Scientist: The target is a transcription elongation factor from a Candidatus Bathyarchaeota archaeon.

Target sequence: MGRRKKQVTKYIRRALPELFLCPRCGKNTVKASINKAESKATVICSNCSLRTSFAATRNLMSVDAYCTFIDQYYTHGSQEEEEIA

Starting minibinder: MENVLEAFKRLWEEDPESAASAFVSTVITEFRPENGKSARRFARRAWQLVSREAEMGGSADTVAEKLREEADAWGDAGNEEFADRVRELMES

This is the structural model for those sequences.
């Protein structure tokens, strides 16, 4: 029967991708994705295509992957494909 | 004049997810490179806190207060310089 749908009823927003600020284009279009089965993180700006990928640890969260993305951007200044850490 | 935390509250009223990502992005980018590790740890905790409050339907004021408490916890843990800087960022 009905029941506490405290998060379920209209939490479509929770289903939306987590989007972060792109340091290059300034839009909130950066998606950080963690594939735990493959132990891989991928961070991509859907607006300007700036991106990075790297091996994900067991406890990596999307915000951690975003941090790595930002570190690489300011260290290298662009979308250069770095060796995955 | 709208500081980082007031901007967070305003965005929260429209879309908590956008508020969370904007706040975390600001913290992560502001502290490069000198406080990068502390900023990343703080951002991770802030992200978890903000995400949980969004799930629970928390108010903007409640979440902002909890973010301030996270900064205070850094000072309590002995990193007063970082705590001061992150509080300054939030109130600037």
């Amino acid at each position: 029967m009905g029941r506490r749908k405290k998060q379920v009823t209209k939490y479509i927003r929770r289903a939306l991708p987590e989007l972060f600020l792109c340091p290059r284009c300034g839009k909130n279009t950066v998606k950080a994705s963690i594939n735990k089965a493959e132990s891989k993180a991928t961070v991509i700006c859907s607006n300007c295509s700036l991106r990075t990928s790297f091996a994900a640890t067991r406890n990596l969260m999307s915000v951690d992957a975003y941090c790595t993305f930002i570190d690489q951007y300011y260290t290298h200044g662009s979308q250069e494909e770095e060796e995955i850490a | 004049m709208e500081n980082v935390l007031e901007a967070f509250k305003r965005l929260w009223e429209e879309d908590p997810e956008s508020a969370a990502s904007a706040f975390v992005s600001t913290v992560i980018t502001e502290f490069r490179p000198e406080n990068g590790k502390s900023a990343r740890r703080f951002a991770r905790r802030a992200w978890q806190l903000v995400s949980r409050e969004a799930e629970m339907g928390g108010s903007a004021d409640t979440v902002a207060e909890k973010l301030r408490e996270e900064a205070d916890a850094w000072g309590d843990a002995g990193n007063e310089e970082f705590a001061d800087r992150v509080r300054e960022l939030m109130e600037s």

Colleague: All structures and outcomes here are computed predictions, untested by experiment.

Scientist: For the first trial, tell me plainly whether Thr29→His/Arg44→Met in the binder helps or harms predicted binding.

Colleague: It harms it. Arg44, on helix 3, forms a salt bridge with target Asp64 and a hydrogen bond to the target's Asn59 backbone, while Thr29 on helix 2 only grazes the surface. The variant has no reliable placement. Methionine cannot replace those polar contacts, a likely cause, though histidine may contribute.

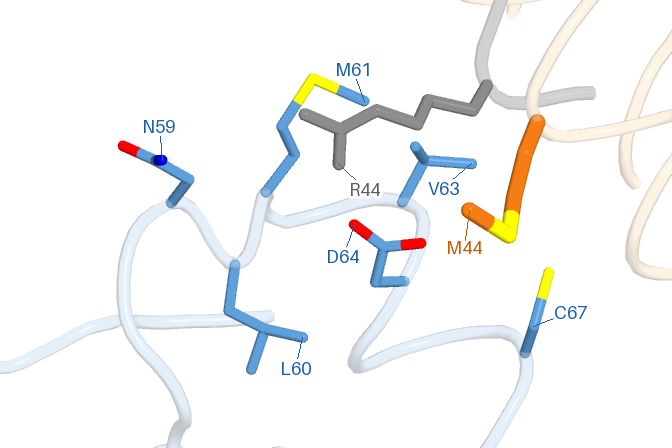
Arg44→Met near target Asn59, Met61 and Asp64, with the old side chain gray, the new one orange and target residues blue. The close-ups each come from a single predicted structure, whose polar contacts are dashed; the text goes by what most predictions agree on, which may be fewer bonds.

Scientist: True or false: Arg32→Asn/Arg40→Leu is predicted to outperform the starting design.

Colleague: False, it underperforms. Arg32 on helix 2 lies against target Ile70 and Tyr74, and Arg40 on helix 3 touches target Cys67 and pairs with Asp71. Both replacements shorten the side chain and remove its charge, which may explain why the docking becomes uncertain.

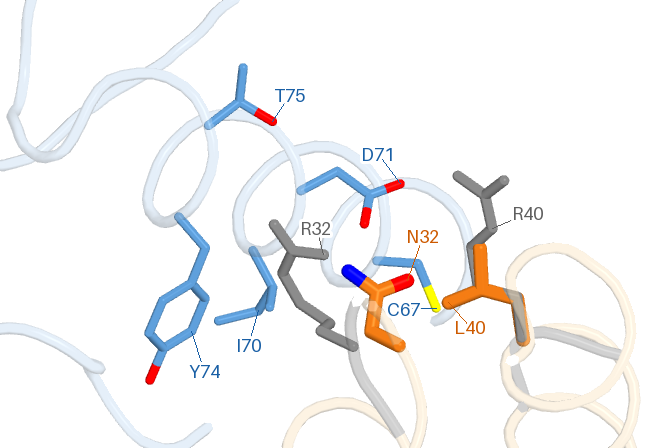
Arg32→Asn/Arg40→Leu overlaid on the earlier pose, near target Cys67, Ile70, Asp71 and Tyr74.

Scientist: My claim is that Ile28→Ala leaves predicted binding about equal. True or false?

Colleague: False, it is predicted to bind better and becomes the best design so far. Ile28 on helix 2 contacts target Tyr66, Cys67 and Ile70, whereas alanine keeps only Tyr66. Losing contacts does not explain a gain, but perhaps the branched isoleucine crowds the target's helix.

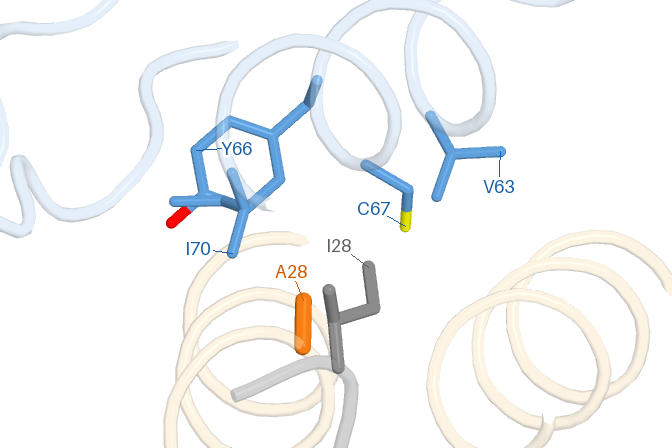
Ile28→Ala beside target Tyr66, Cys67 and Ile70.

Scientist: With Ala28 in place, does Arg40→Glu/Arg44→His help or harm?

Colleague: It harms predicted binding greatly, leaving no dependable bound arrangement. The arginines pair with target Asp71 and Asp64. Glutamate brings negative charge to that acidic helix and histidine is mostly neutral, so lost charge complementarity is a reasonable inference.

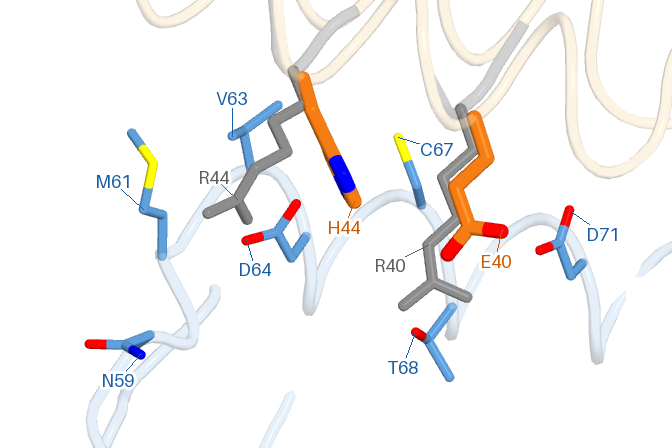
Arg40→Glu/Arg44→His overlaid on the earlier pose, near target Asp64 and Asp71.

Scientist: True or false: Pro33→Lys would outperform the best design so far.

Colleague: False, it is expected to bind worse. This loop proline has no persistent target contact, yet the lysine variant cannot be placed with confidence. The contacts offer no explanation, though proline's rigidity may help shape the loop after helix 2.

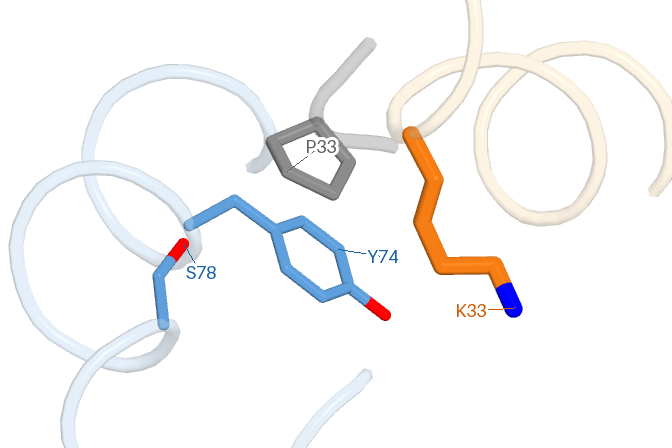
Pro33→Lys overlaid on the earlier pose, near target Tyr74 and Ser78.

Scientist: Suppose I say Asn3→Ser/Arg32→Met binds about as well as the best design so far.

Colleague: The prediction is better binding, so both are kept. Position 3 makes no lasting contact either way. Arg32, which in this design pairs with target Asp71, gives way to a methionine resting against target Cys67, Ile70 and Asp71. The binder shifts, bringing Val24 onto target Phe20, Ala28 onto target Ile70 and Arg40 onto target Thr68. A flexible nonpolar side chain may seat better here, though its effect is not isolated.

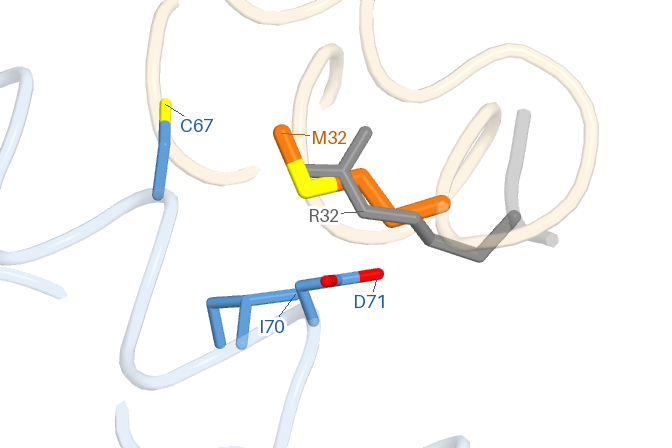
Arg32→Met near target Cys67, Ile70 and Asp71, with the old binder overlaid on the new pose.

Scientist: Plainly, does Met32→Ile/Arg40→Leu help or harm?

Colleague: It harms modelled binding severely, and no convincing complex emerges. Leucine cannot reproduce Arg40's hydrogen bond to target Thr68 or its salt bridge with Asp71. Branched isoleucine may also fit poorly where methionine lies along the target helix.

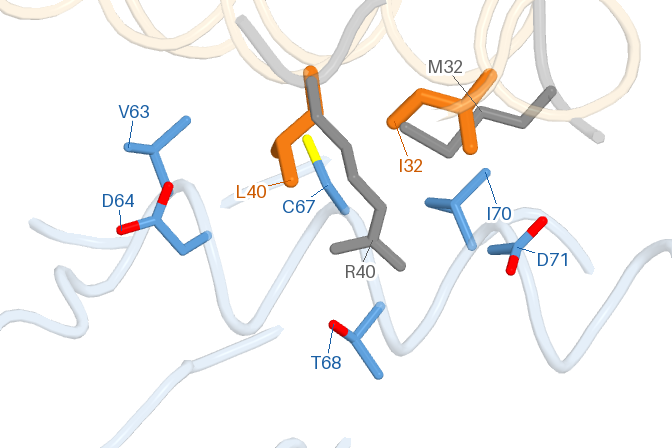
Met32→Ile/Arg40→Leu overlaid on the earlier pose, near target Cys67, Thr68, Ile70 and Asp71.

Scientist: True or false: Glu17→Arg/Val50→Met would beat the best design so far.

Colleague: True, as predicted, and both carry forward. Glu17 on helix 2 touches target Ala15 and Pro17, while arginine only brushes Ala15. Position 50 on helix 3 stays out of contact. The binder shifts and loses some contacts, including Ser25's hydrogen bond to target Tyr66, so the gain has no clear structural explanation. Removing negative charge near target Glu18 may help.

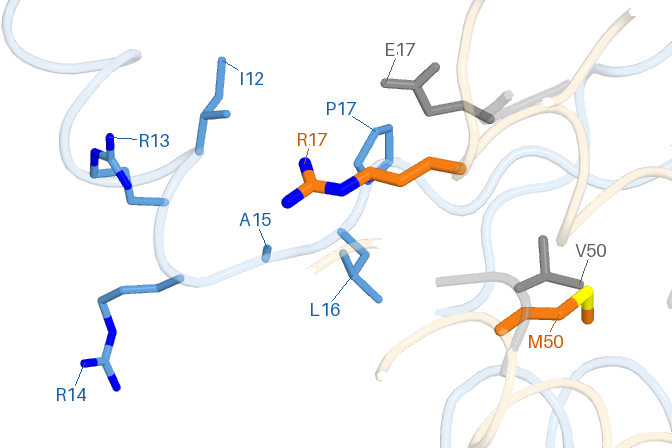
Glu17→Arg/Val50→Met, with target residues Ile12 through Pro17.

Scientist: I claim that Met1→Gly/Ala20→Arg/Thr26→Ser/Asp76→Arg makes little difference. True or false?

Colleague: False, computed binding improves, and all four stay. Ala20 on helix 2 has no regular partner, but arginine reaches target Glu18 to form a salt bridge. The other replaced positions stay off the target. Arg40 gains a hydrogen bond to the target's Asp64 backbone, while Arg44 loses its bond to target Asn59 and its packing against Asp64. The new charge pair is a plausible contributor, but cannot take sole credit.

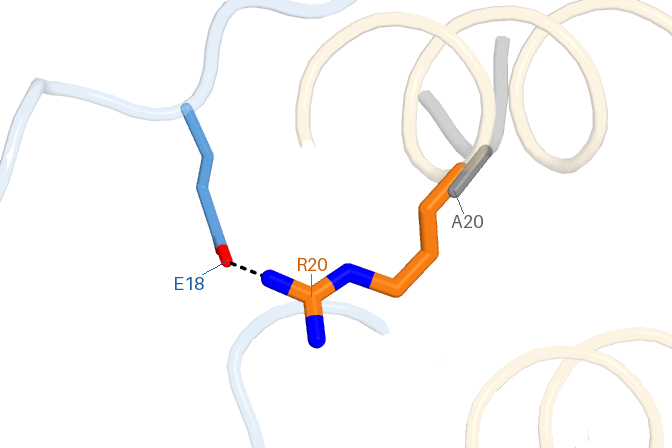
Ala20→Arg beside target Glu18.

Scientist: Does Ser21→Leu/Ala28→Tyr/Met32→Tyr/Gln48→Phe help or harm?

Colleague: It does great harm to predicted binding, and the binder's position becomes uncertain. Ser21 on helix 2 hydrogen-bonds to the backbone of target Leu19, which a leucine side chain cannot do. Ala28 and Met32 sit against the target helix, and Gln48 on helix 3 touches target Met61. So much added bulk probably overfills the interface.

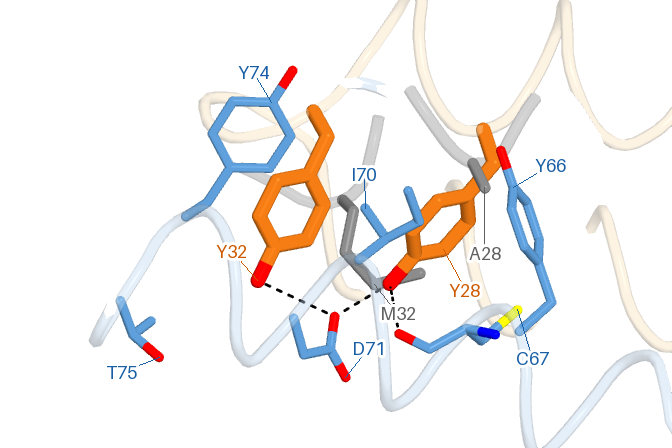
Ala28→Tyr/Met32→Tyr near target Tyr66, Cys67, Ile70 and Asp71.

Scientist: True or false: Ser21→Thr/Gln48→Ile would outperform the best design so far.

Colleague: False, it is predicted to bind far worse, in a different orientation. Thr21 touches target Phe20 and Tyr66 but lacks serine's bond to the Leu19 backbone, and Ile48 loses target Met61. Threonine keeps a hydroxyl, but its extra methyl may spoil the hydrogen-bond geometry.

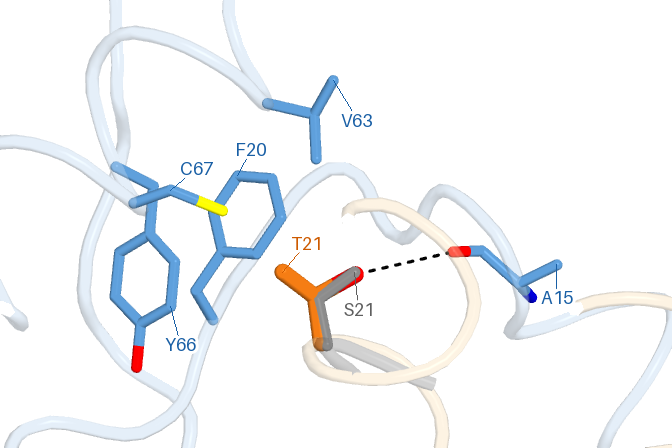
Ser21→Thr near target Phe20 and Tyr66, with the old binder overlaid on the new pose.

Scientist: Is it true that Arg20→Lys/Ser25→Gln/Ala28→Met/Gln48→Asn ties with the best design so far?

Colleague: No, its expected binding is far worse. Lys20 loses the salt bridge to target Glu18, and Asn48 loses target Met61. On helix 2, Gln25 keeps the bond to the target's Leu21 backbone and adds one to Tyr66, while Met28 meets target Cys67 and Ile70. The binder shifts, separating Ser21 from target Leu19 and Val24 from target Phe20 and Val63. The longer side chains may lever helix 2 out of place.

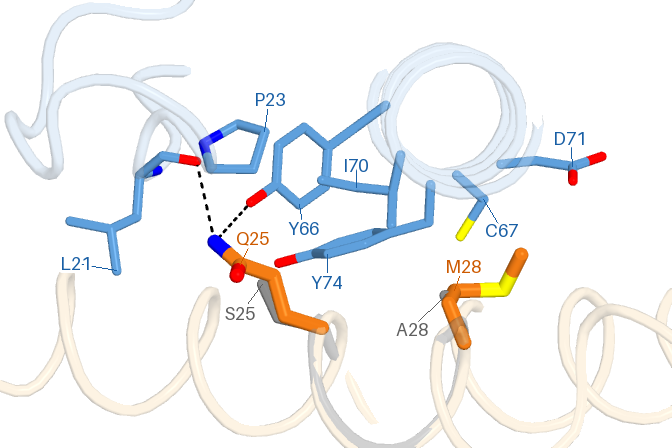
Ser25→Gln/Ala28→Met near target Leu21, Tyr66 and Ile70, with the old binder overlaid on the new pose.

Scientist: Tell me whether Ser25→Asp/Arg40→Met/Ala43→Tyr/Arg44→Lys helps or harms.

Colleague: It harms predicted binding badly, with no trustworthy docking. Aspartate puts a charge where Ser25 meets target Leu21 and Tyr66, and methionine cannot make Arg40's hydrogen bonds. Ala43 on helix 3 just skims target Val63 and Cys67, so tyrosine may not fit. Lysine preserves Arg44's charge, but its own effect cannot be separated.

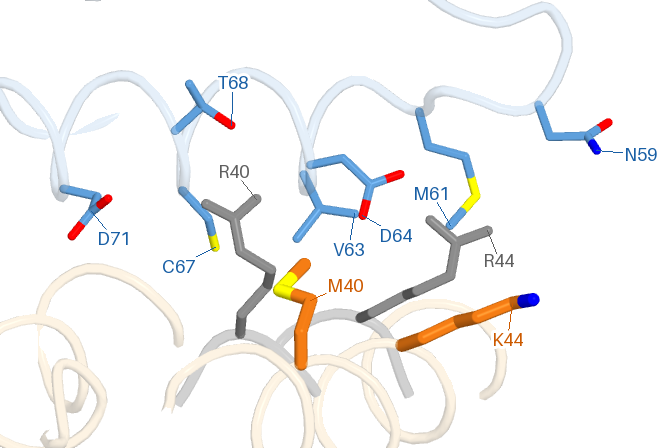
Arg40→Met/Arg44→Lys overlaid on the earlier pose, near target Met61, Asp64, Thr68 and Asp71.

Scientist: True or false: Met32→Asn/Arg40→Asp/Arg44→Glu/Gln48→Pro would beat the best design so far.

Colleague: False, it falls far behind in the predictions and finds no clear placement. Acids replace the arginines facing target Asp64 and Asp71, probably causing repulsion. Asparagine also removes Met32's nonpolar surface, and proline may disrupt helix 3.

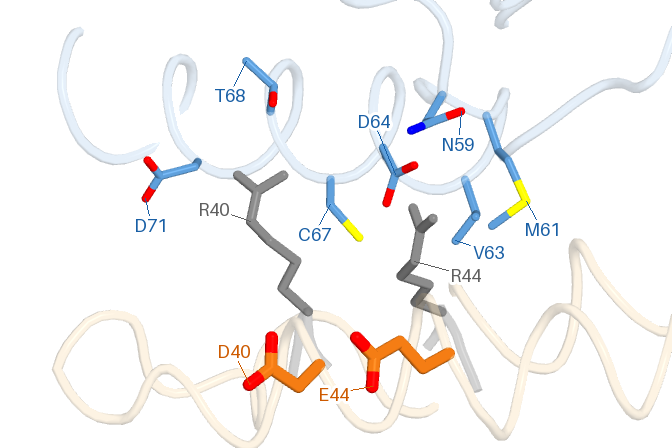
Arg40→Asp/Arg44→Glu overlaid on the earlier pose, near target Asp64 and Asp71.

Scientist: My claim for this trial is that Ala19→Gly/Gly75→Ala leaves binding about equal.

Colleague: False, predicted binding is better, and both are kept. Neither position, on helices 2 and 4 respectively, holds a target contact before or after, so the contacts do not explain it. An effect on the binder's own fold is possible.

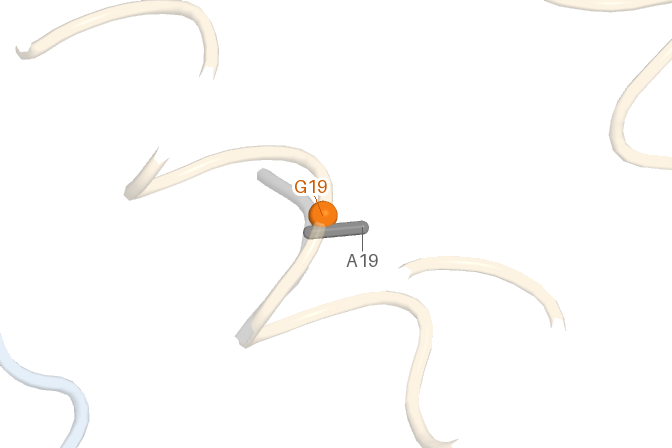
Ala19→Gly, with no target residue close enough to draw.

Scientist: Does Val24→Tyr/Gln48→Tyr help or harm?

Colleague: It sharply harms computed binding, leaving the complex unresolved. Val24 on helix 2 nestles among target Phe20, Val63 and Tyr66, a hydrophobic space probably too small for tyrosine. Replacing Gln48 beside target Met61 may add to the loss.

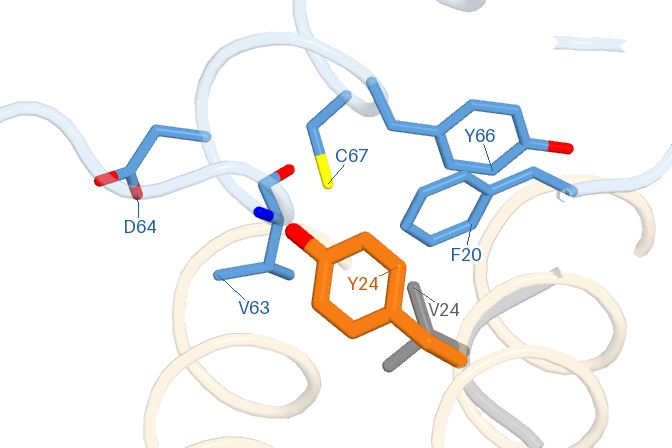
Val24→Tyr overlaid on the earlier pose, near target Phe20, Val63 and Tyr66.

Scientist: True or false: Arg17→Phe/Arg20→Glu/Val24→Ala/Gln48→Ile would outperform the best design so far.

Colleague: False, it is predicted to underperform. Phe17 and Ile48 maintain contact with target Glu18 and Met61, respectively. But Glu20 sets a like charge beside target Glu18, and Ala24 retains target Phe20 while losing Val63 and Tyr66. Repulsion and an underfilled hydrophobic space could both matter.

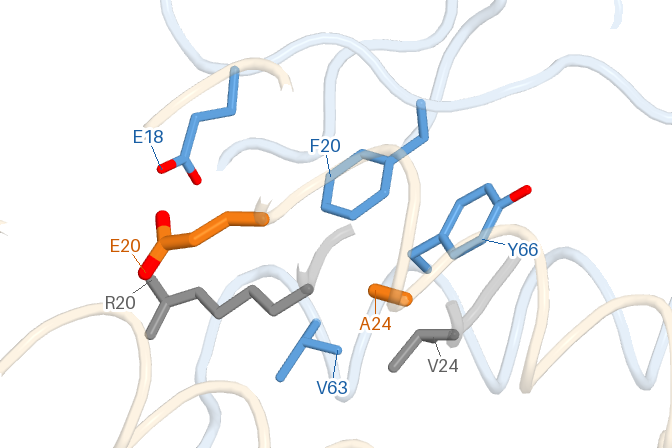
Arg20→Glu/Val24→Ala near target Glu18, Phe20, Val63 and Tyr66.

Scientist: Which design is best overall?

Colleague: The one carrying Met1→Gly/Asn3→Ser/Glu17→Arg/Ala19→Gly/Ala20→Arg/Thr26→Ser/Ile28→Ala/Arg32→Met/Val50→Met/Gly75→Ala/Asp76→Arg. It is predicted to bind far better than the start, with a confidently modelled interface.

Its sequence is: GESVLEAFKRLWEEDPRSGRSAFVSSVATEFMPENGKSARRFARRAWQLMSREAEMGGSADTVAEKLREEADAWARAGNEEFADRVRELMES

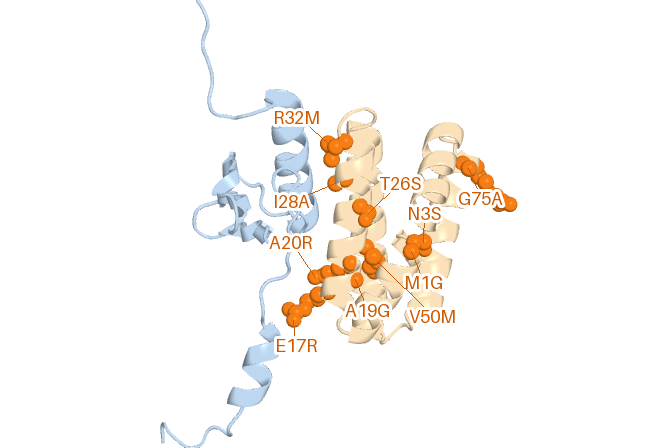
The whole final complex, with the target pale blue, the binder pale orange and side chains that differ from the start as orange spheres.

Scientist: What does this target want from a binder?

Colleague: The predictions favor compact side chains in the middle of helix 2. Ser21 and Ser25 hydrogen-bond to the target backbone at Leu19 and Leu21, Val24 fits among target Phe20, Val63 and Tyr66, and Ala28 lies against target Tyr66 and Ile70. Further along, they favor flexible, nonpolar Met32 against the target helix, followed by Pro33, which in the final design touches target Tyr74.

Around that core they favor positive charge, with Arg20 facing target Glu18, Arg40 facing target Asp71 and Arg44 facing target Asp64. The binder's Trp47 covers target Phe20, Met61 and Val63, although no trial tests it, and Gln48 rests on target Met61.

They argue against extra bulk at binder positions 21, 24, 25 and 28, shrinking Val24, and acidic or neutral replacements for those three arginines. Only alanine over isoleucine at 28 and proline over lysine at 33 rest on single replacements, so the other preferences are inferred from contacts and combined changes.